A binder for this site on the Tyr recombinase domain of XerC, from Lactobacillus delbrueckii subsp. bulgaricus, faces a mixed chemical problem. Aromatic side chains lie beside positive charges and exposed backbone groups, so the binder must cover a greasy surface without stranding its polar neighbours.

Target sequence: KLPEFFYQDEVGQVIRSLNDGKPLTVRNRAIVALFYATGMRLSELTDLKIKQLDLENGMILVHGKGNKDRYVFFDQESKKYLEEYLQAARPSLLKNEPDTGAVFLNKLGRPISSRGIAKAVQQIFQKAGLTAGAHPHELRHSFATAMLNNGADLRSVQELLGHEDLSTTQIYTHVSMQHLTVEYR

Starting minibinder, 68 residues: NELIEKLEKLLEQLPPDNELYMTIINLIFMTAAGTSEKEEKQNKLRLKVLEKMVEEEKKEIAKEEARQ

The predicted pose of the binder on its target:
């Protein structure tokens, strides 16, 4: 059974609402868009380097666990947000810091931390709950299910959900994968 | 949709806990969302990349099973 409260269109609408032009907002929009589109773990997004990007073809070469590489794919909308970040916001954040090649930077121009990425995702989720008029717990559960279906690690989802039971998260992941497979047939 | 059918066949070749499983599911999402001609061409190229990665993954799985 699909998470009834959060279709992909709802997540897309939330992402598009992040439009104030500020460098950190542009960064955060790119983070969430890419996360949702690719199924990358938040840790993999944290460590993402510019060398791994194939923007022309909408692909990322992800360096996964056990030194196993894989490609993940992103859509044109995610590509647009990532390009906006790379072309304008990232140079603004970098300032005079050495450029290590990390895609996502914090406000000091250094590579973003795992906690920084989780906080950015959490802030967007909180705004979506307030703006959309949906009940916060329903938004959190549906967004967490979509995040798990896109490869978020359980710790990052648990932090977003504010210390909720991991078994509840695991149940949502199992049900969502079943419904995803059936729905596309 | 021929592309989705091919992607579903790739899913059948992998255990559900494999790292490529989510990549295949995400491409199914992108194809099903309705796409421009440009996006459809990109998704066909991505399918070719995935097919190669699945074949390499199957070889790794077979090597691991032989060691046990």
């Amino acid at each position: 059974k699909l998470p009834e409260f959060f279709y992909q269109d709802e997540v897309g609408q939330v992402i598009r609402s992040l439009n104030d032009g500020k460098p950190l907002t542009v960064r955060n929009r790119a983070i969430v868009a890419l996360f949702y589109a690719t199924g990358m773990r938040l840790s993999e997004l944290t460590d993402l380097k510019i060398k791994q990007l194939d923007l022309e073809n909408g692909m990322i070469l992800v360096h996964g666990k056990g030194n196993k590489d894989r490609y993940v794919f992103f859509d044109q909308e995610s590509k647009k947000y990532l390009e906006e970040y790379l072309q304008a916001a990232r140079p603004s954040l970098l300032k005079n810091e050495p450029d290590t090649g990390a895609v996502f930077l914090n406000k000091l121009g250094r590579p973003i931390s795992s906690r920084g990425i989780a906080k950015a995702v959490q802030q967007i989720f909180q705004k979506a709950g307030l703006t959309a008029g949906a009940h916060p717990h329903e938004l959190r559960h549906s967004f967490a299910t979509a995040m798990l279906n896109n490869g978020a690690d359980l710790r990052s989802v648990q932090e977003l959900l504010g210390h909720e039971d991991l078994s509840t998260t695991q149940i949502y992941t199992h049900v969502s994968m079943q419904h995803l497979t059936v729905e596309y047939r | 949709n021929e592309l989705i059918e091919k992607l579903e066949k790739l899913l059948e070749q992998l255990p559900p806990d494999n790292e490529l499983y989510m990549t295949i599911i995400n491409l199914i999402f992108m194809t099903a969302a309705g796409t421009s001609e440009k996006e459809e061409k990109q998704n066909k190229l991505r399918l070719k990349v995935l097919e190669k990665m699945v074949e390499e993954e199957k070889k790794e799985i077979a090597k691991e099973e032989a060691r046990q």

Target and binder are modelled together, so every structure and binding outcome here is computed rather than measured. Each round mutates the current lead, the best binder so far. Mutated residues belong to the binder, and their contact partners to the target.

## Round 1: E12K+F29R+R46K

Arg46, in helix 3, hydrogen-bonds to the target backbone at Asn57, Gly58 and Phe74, while Glu12 and Phe29 lack steady partners. What happens when all three change?

Binding is predicted to strengthen greatly, and this becomes the current lead. In a shifted pose, Lys46 keeps the Phe74 bond and lies against Gly58, Met59 and Phe73. Arg29 bonds to Asn150 and the Asn149 backbone, while Lys12 stays unengaged. The new polar contacts may help, but no mutation can be credited alone.

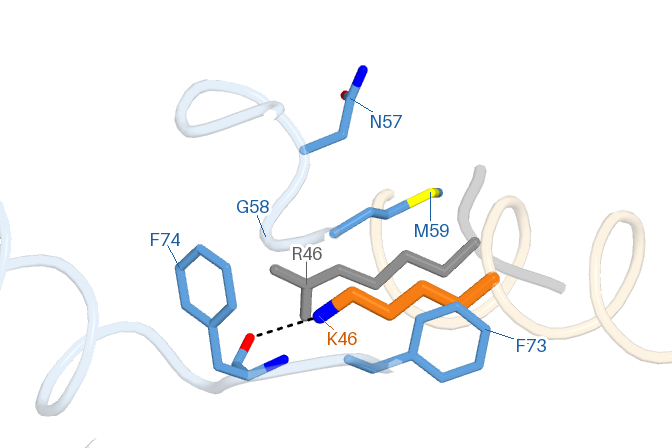
R46K, with the old side chain gray, the new one orange, and target Asn57, Gly58, Met59, Phe73 and Phe74 blue. Each close-up shows one of several predicted models, with close polar atoms joined by dashes; the discussion ignores those that don't recur across predictions.

## Round 2: T31V+Q42R

Thr31 has no regular partner, and Gln42 touches Asn57 while hydrogen-bonding to Gln76 and the Glu56 backbone. How do valine and arginine compare?

The pair is predicted to bind better and is carried forward. Val31 makes no steady contact, and Arg42 retains Asn57 and Gln76. Arg42 also approaches the like-charged target Lys79 as binder Lys38 leaves it, so the contacts offer no clear explanation.

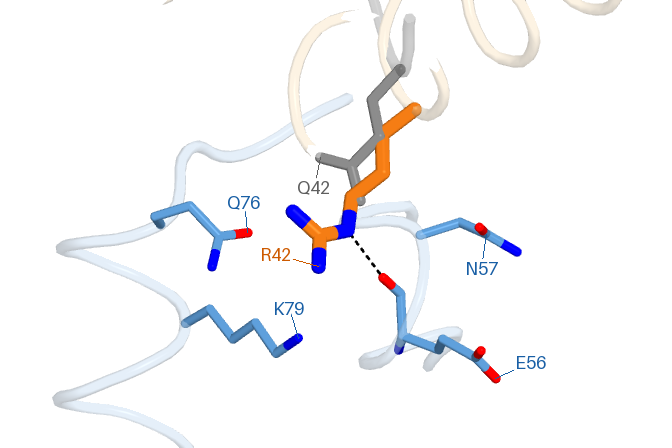
Q42R with target Glu56, Asn57, Gln76 and Lys79.

## Round 3: N26K

Asn26, in helix 2, hydrogen-bonds to the backbone of target Asn150. What does a longer, charged side chain do?

It slightly outperforms in silico, and Lys26 joins the current lead. Lysine bonds to the backbones of Tyr36, Ala37 and Asn150, and binder Ile28 now meets target Tyr184. A flexible chain ending in an amino group plausibly suits this cluster of carbonyls.

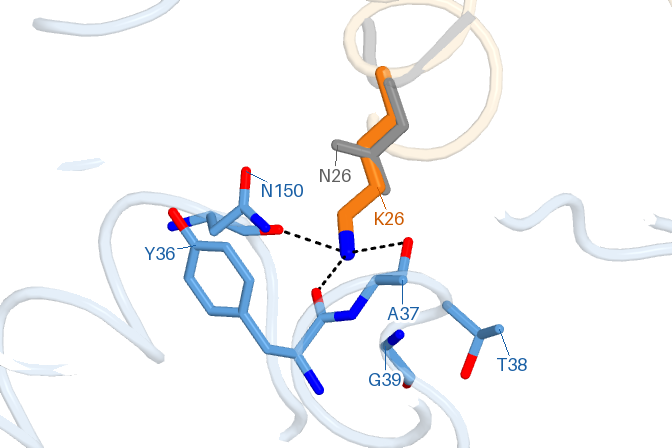
N26K among target Tyr36, Ala37, Thr38, Gly39 and Asn150.

## Round 4: E19I+M53W

Glu19, in a loop, forms salt bridges with target Arg41 and Arg70, and Met53, in helix 3, rests on Arg70 and Tyr71. How do isoleucine and tryptophan fare?

The variant is expected to be a much weaker binder. Ile19 touches Arg70 but forms no salt bridges, and Trp53 adds contact with Asp69. Lost charge pairing, the bulky ring or both could be responsible.

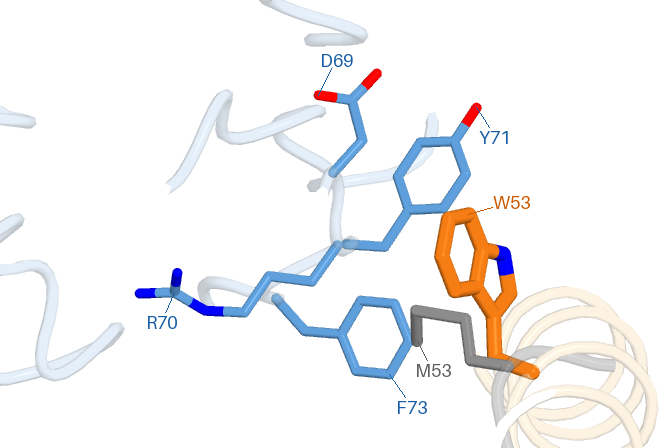
M53W beside target Asp69, Arg70, Tyr71 and Phe73.

## Round 5: K26N+G34S+K46R

Lys26 bonds to the target backbone at Tyr36, Ala37 and Asn150, Lys46 does so at Phe74, and loop residue Gly34 has no steady partner. What follows from reverting both lysines and adding serine?

Predicted binding weakens. The pose moves, Asn26 keeps only Asn150, and Arg46 bonds to the Asn57 and Phe74 backbones. Ser34 finds no partner, though replacing glycine may restrict the loop.

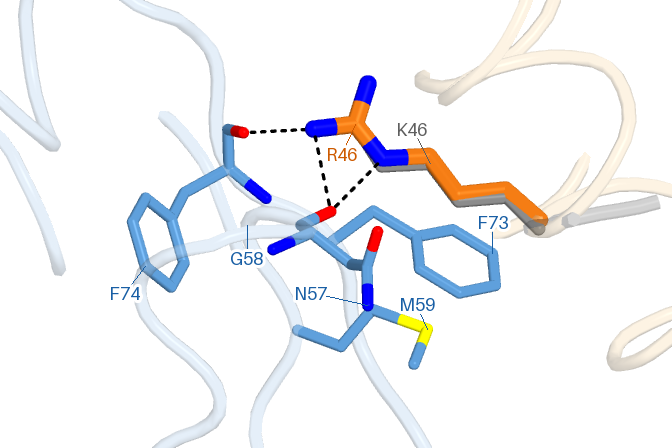
K46R with target Asn57, Gly58, Met59, Phe73 and Phe74.

## Round 6: K26N+A33G+M53Q

Lys26 occupies the carbonyl cluster, Ala33 makes no lasting contact, and Met53 lies on target Arg70 and Tyr71. What does this combination do?

It underperforms in silico. Asn26 again holds only Asn150, while Gln53 preserves the packing and adds a bond to the Tyr71 backbone. Burying a polar amide or loosening helix 2 with glycine may carry a cost, but the effects cannot be separated.

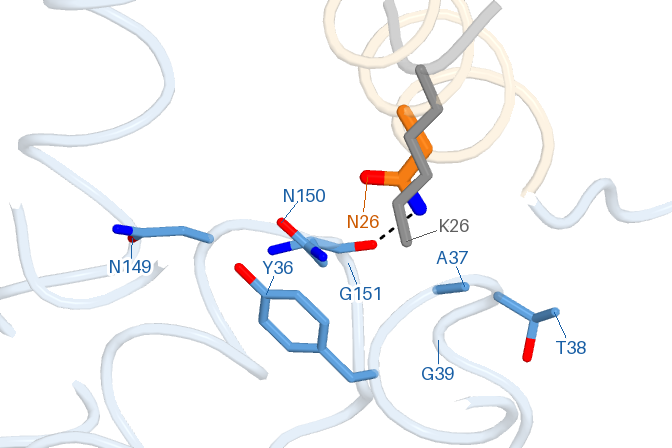
K26N near target Tyr36, Ala37, Asn149 and Asn150.

## Round 7: M53I

Met53 spans target Arg70 and Tyr71. How does another hydrophobic residue of similar size perform?

Isoleucine is predicted to bind far worse. It touches only Tyr71, and nearby binder Leu45 and Val49 lose their packing against target Met59. Methionine's long, unbranched chain probably lets helix 3 settle in a way that isoleucine does not.

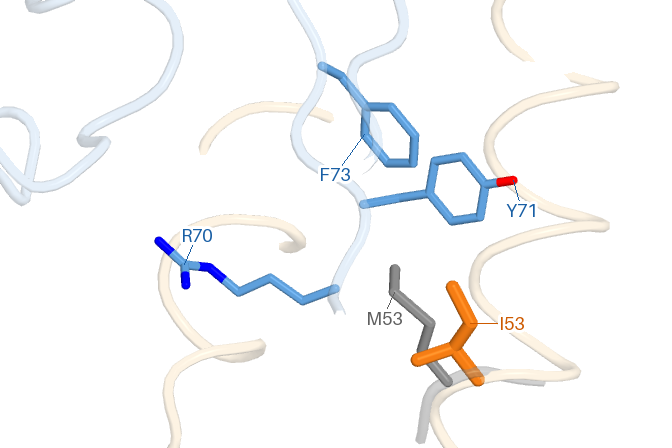
M53I beside target Arg70, Tyr71 and Phe73.

## Round 8: K26L+R42L+E57Y

Lys26 bonds to target backbone, Arg42 leans on Asn57 and Gln76, and Glu57 pairs with Lys68. What if all three binder charges go?

Predicted binding is about the same, and the current lead stays. In an altered pose, Leu26 contacts Thr38 and Asn150, Leu42 keeps Asn57, and Tyr57 has no steady partner. New contacts from binder Pro16 and Tyr21 to target Glu183 may offset the losses.

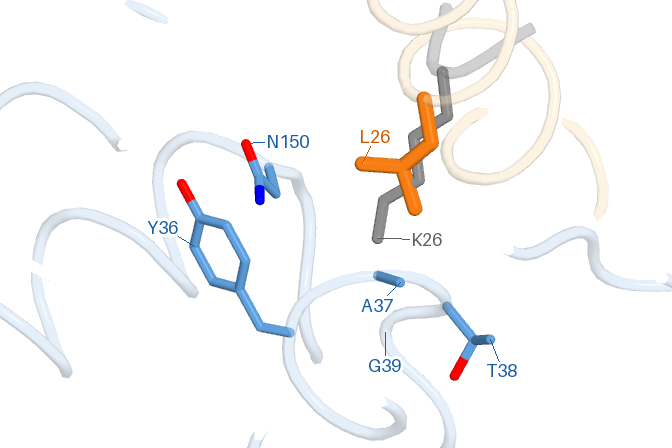
K26L among target Tyr36, Ala37, Thr38, Gly39 and Asn150.

## Round 9: T35I

Thr35 sits in a loop without a regular target contact. Does a greasier side chain matter here?

The variant performs much like the current lead in silico and is not kept. Ile35 also lacks a steady partner, so its added hydrophobic surface presumably goes unused.

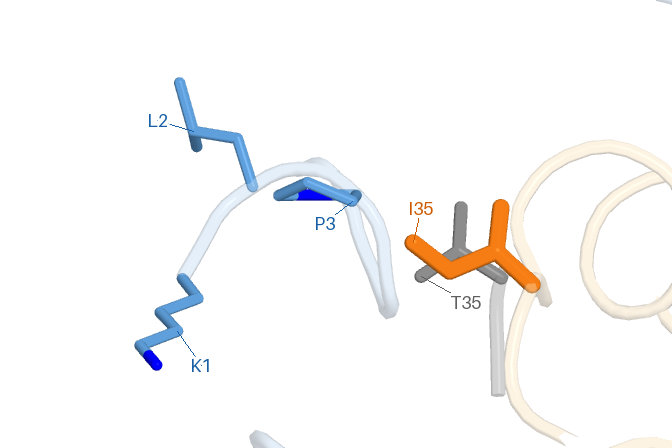
T35I with target Lys1, Leu2 and Pro3.

## Round 10: K26N+K46R

Lys26 reaches the target backbone at Tyr36, Ala37 and Asn150, and Lys46 at Phe74. What do the two reversions do with Gly34 left in place?

Binding is predicted to change little. Asn26 bonds to the Ala37 and Asn150 backbones, and Arg46 to that of Asn57, so other hydrogen-bond donors seem able to serve. The comparison points to G34S as a liability in round 5, and suggests that R46K alone does not explain round 1.

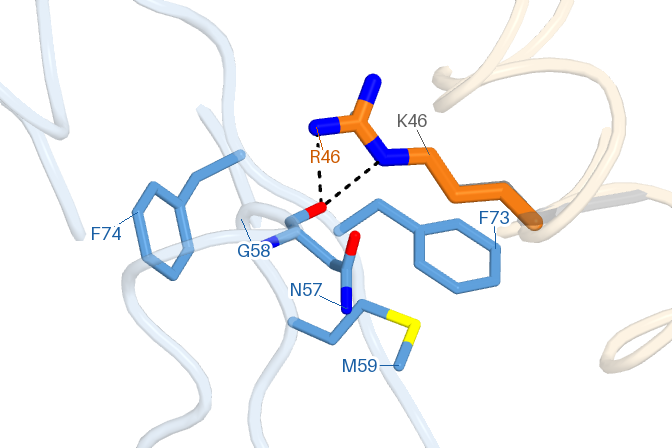
K46R near target Asn57, Gly58, Met59, Phe73 and Phe74.

## Round 11: K26M

Lys26 both touches target Ala37 and Asn150 and donates hydrogen bonds to the backbone there. How does an uncharged chain of similar length compare?

This design is expected to be a weaker binder. Met26 keeps the packing but cannot make those bonds, which likely accounts for the drop. Leucine lacks them too in round 8, but comes with other mutations and a different pose.

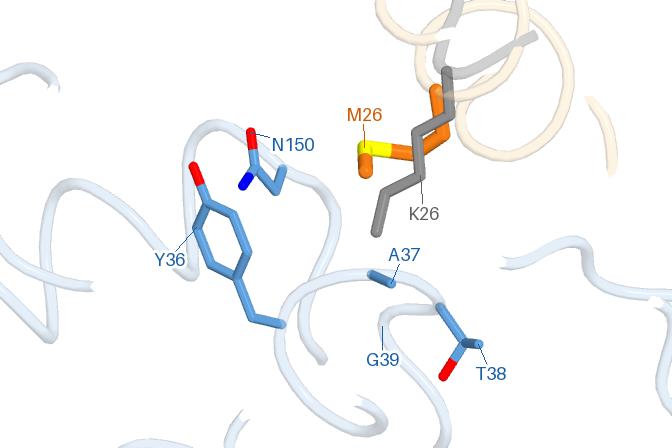
K26M with target Tyr36, Ala37, Thr38, Gly39 and Asn150.

## Round 12: A33M

Ala33, at the end of helix 2, has no consistent target partner. What does extra length bring?

Predicted binding stays about level, so the current lead stands. Met33 makes no lasting contact either, suggesting that this position lies outside the working interface.

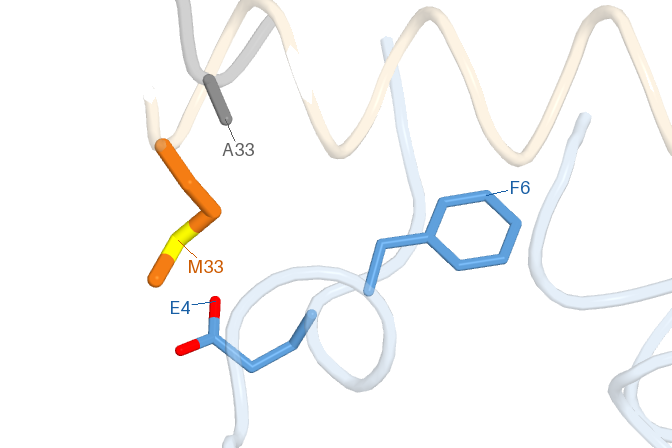
A33M with target Glu4 and Phe6.

## Round 13: E19D

Glu19 pairs with target Arg41 and Arg70. What happens when its acidic side chain is shortened?

The variant is expected to bind about equally well and is not adopted. Asp19 maintains the salt bridges and also rests against Arg70. Charge appears to matter more here than exact reach.

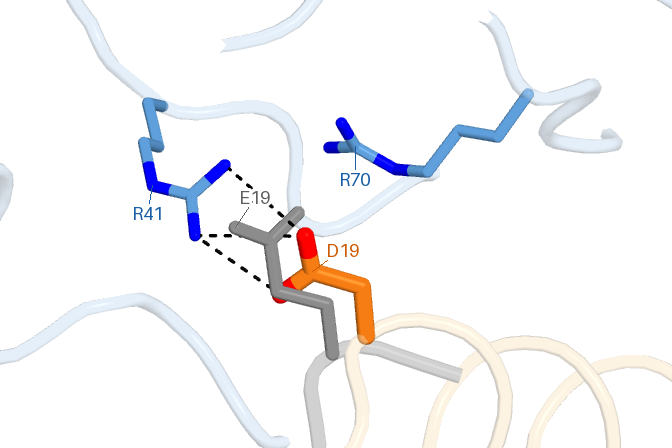
E19D beside target Arg41 and Arg70.

## Round 14: Y21F

Tyr21, in helix 2, makes no steady contact with the target. Does removing its hydroxyl make a difference?

There is little difference in silico, and tyrosine stays. Phe21 touches Thr181 and Arg185, and the binder backbone gains hydrogen bonds to that arginine. These partners lie at the end of the target chain, where mobility may limit their value.

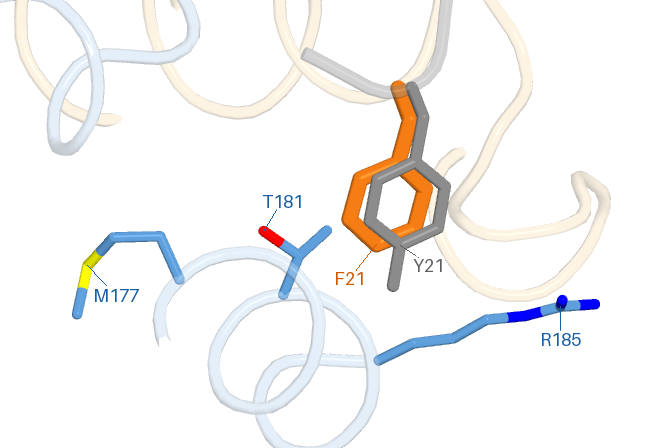
Y21F near target Met177, Thr181 and Arg185.

## Round 15: T35W+K46F

Thr35 is unengaged, while Lys46 lies along target Gly58, Met59 and Phe73 and bonds to the Phe74 backbone. How do aromatic replacements fare?

They are predicted to weaken binding sharply. Trp35 reaches Phe74 and Asp75, and Phe46 contacts Asn57, Met59 and Phe73 without a backbone bond. The pose changes, and binder Lys26 loses its bonds to Tyr36 and Ala37. Added bulk may displace the polar contacts, though either mutation could be the cause.

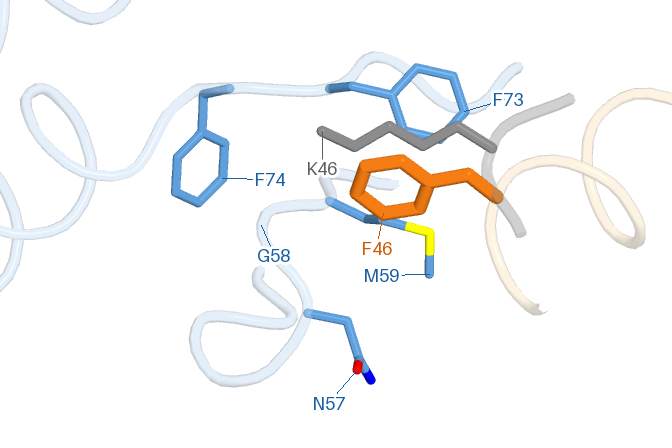
K46F among target Asn57, Gly58, Met59, Phe73 and Phe74.

## Round 16: I25R+R42H+V49L

Ile25 grazes target Tyr184, Arg42 contacts Asn57 and Gln76, and Val49 nestles among Met59, Tyr71 and Phe73. What comes of changing them together?

The design underperforms by a wide margin in silico. Arg25 makes only glancing contacts, His42 engages Glu56 and Asn57, and Leu49 keeps valine's partners. The binder shifts and its Met30 leaves target Phe73. Crowding by leucine is one possible reason, but it is not tested alone.

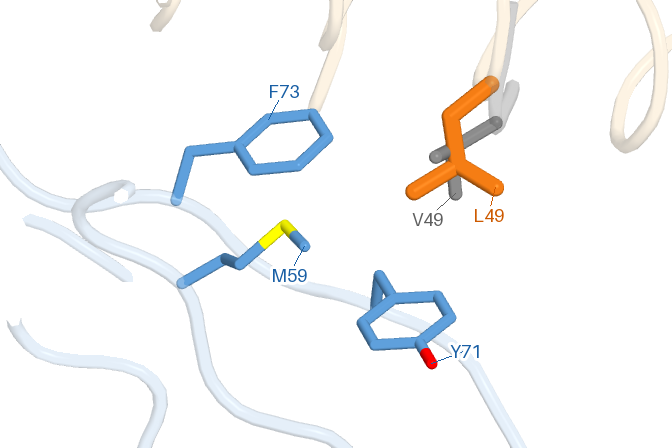
V49L with target Met59, Tyr71 and Phe73.

## Round 17: T23F+S36M+M53V

Thr23 sits against target Phe73, loop residue Ser36 has no regular partner, and Met53 covers Arg70 and Tyr71. How does this trio of mutations perform?

It is predicted to bind far worse. The binder cannot be placed reliably, so no new contacts can be read. Phenylalanine might crowd the interface, and valine might share isoleucine's difficulty at position 53, but both ideas are conjecture.

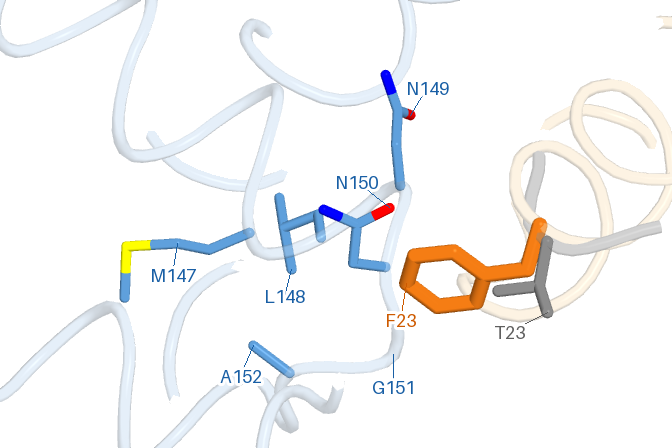
T23F, with the old binder laid onto the new pose, near target Met147, Leu148, Asn149, Asn150, Gly151 and Ala152.

## Round 18: E19N+K26G+M30F

Glu19 pairs with target Arg41 and Arg70, Lys26 fills the carbonyl cluster, and Met30 lies on Phe73 and Phe74. What is the effect of replacing all three?

Modelled binding is much weaker, and the pose moves. Asn19 only hydrogen-bonds to Arg41, Gly26 loses steady contact, and Phe30 adds Ala37 and Asp75. The wider packing apparently cannot make up for the lost polar interactions, and glycine may also destabilize the helix.

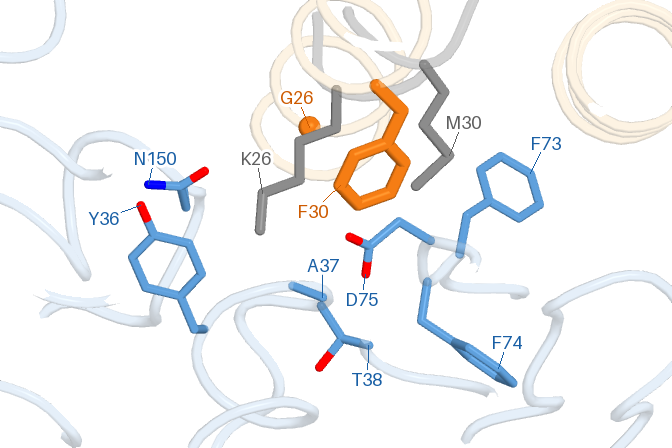
M30F+K26G with target Tyr36, Ala37, Phe73, Phe74, Asp75 and Asn150.

## Round 19: R29S+V49I

Arg29 hydrogen-bonds to target Asn150, and Val49 touches Met59, Tyr71 and Phe73. What happens when the first shrinks and the second grows?

The result is expected to be a far weaker binder. In a shifted pose, Ser29 bonds to Tyr7, Ile49 loses Phe73, and binder Lys26 loses its bonds to Tyr36 and Ala37. Either arginine's reach or valine's compact shape may be needed to seat the helices.

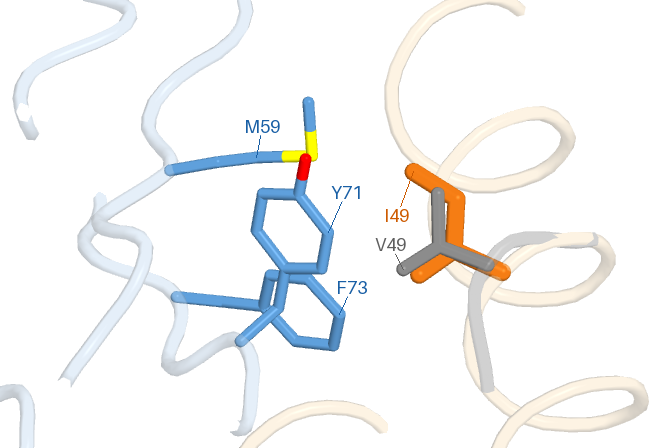
V49I beside target Met59, Tyr71 and Phe73.

## What this target wants

The best design is the lead from round 3, which carries E12K+N26K+F29R+T31V+Q42R+R46K. It is predicted to bind far better than the start, with a confidently modelled interface.

Final sequence: NELIEKLEKLLKQLPPDNELYMTIIKLIRMVAAGTSEKEEKRNKLKLKVLEKMVEEEKKEIAKEEARQ

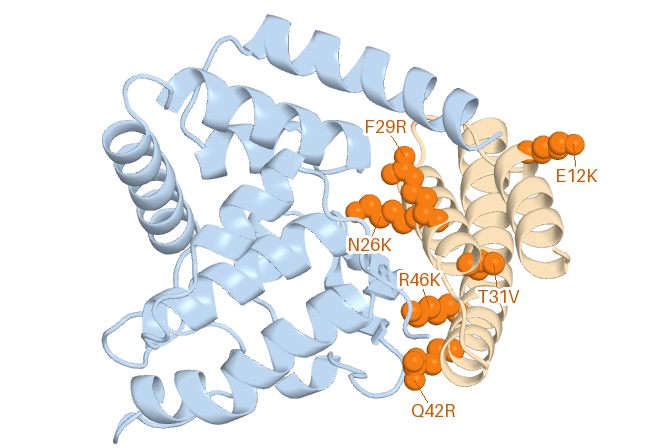
The final complex, with the target pale blue, the binder pale orange and side chains that differ from the start as orange spheres.

The predictions favor a closely fitted, mostly hydrophobic face over the target's strands. Binder Thr23, Leu27, Met30, Val49 and Leu50 gather around target Phe73, while binder Leu45 covers target Met59. Methionine at position 53, lying across target Arg70 and Tyr71, has the strongest support from a single mutation.

Around this face, the models favor an acid at binder position 19 for target Arg41 and Arg70, and hydrogen-bond donors for the exposed backbone. Lysine has a slight edge over asparagine at 26, and lysine or arginine appears to serve at 46. Binder Arg29 near target Asn150 and binder Arg42 near target Asn57 are worth keeping, although their evidence comes only from combined mutations.

The predictions argue against isoleucine at 53 and methionine at 26. With less certainty, they disfavor removing the charge at 19, enlarging 23 or 49, putting an aromatic ring at 46 or 53, replacing Gly34, or introducing glycine into helix 2. Extra hydrophobicity alone at 21, 33 or 35 brings no predicted gain.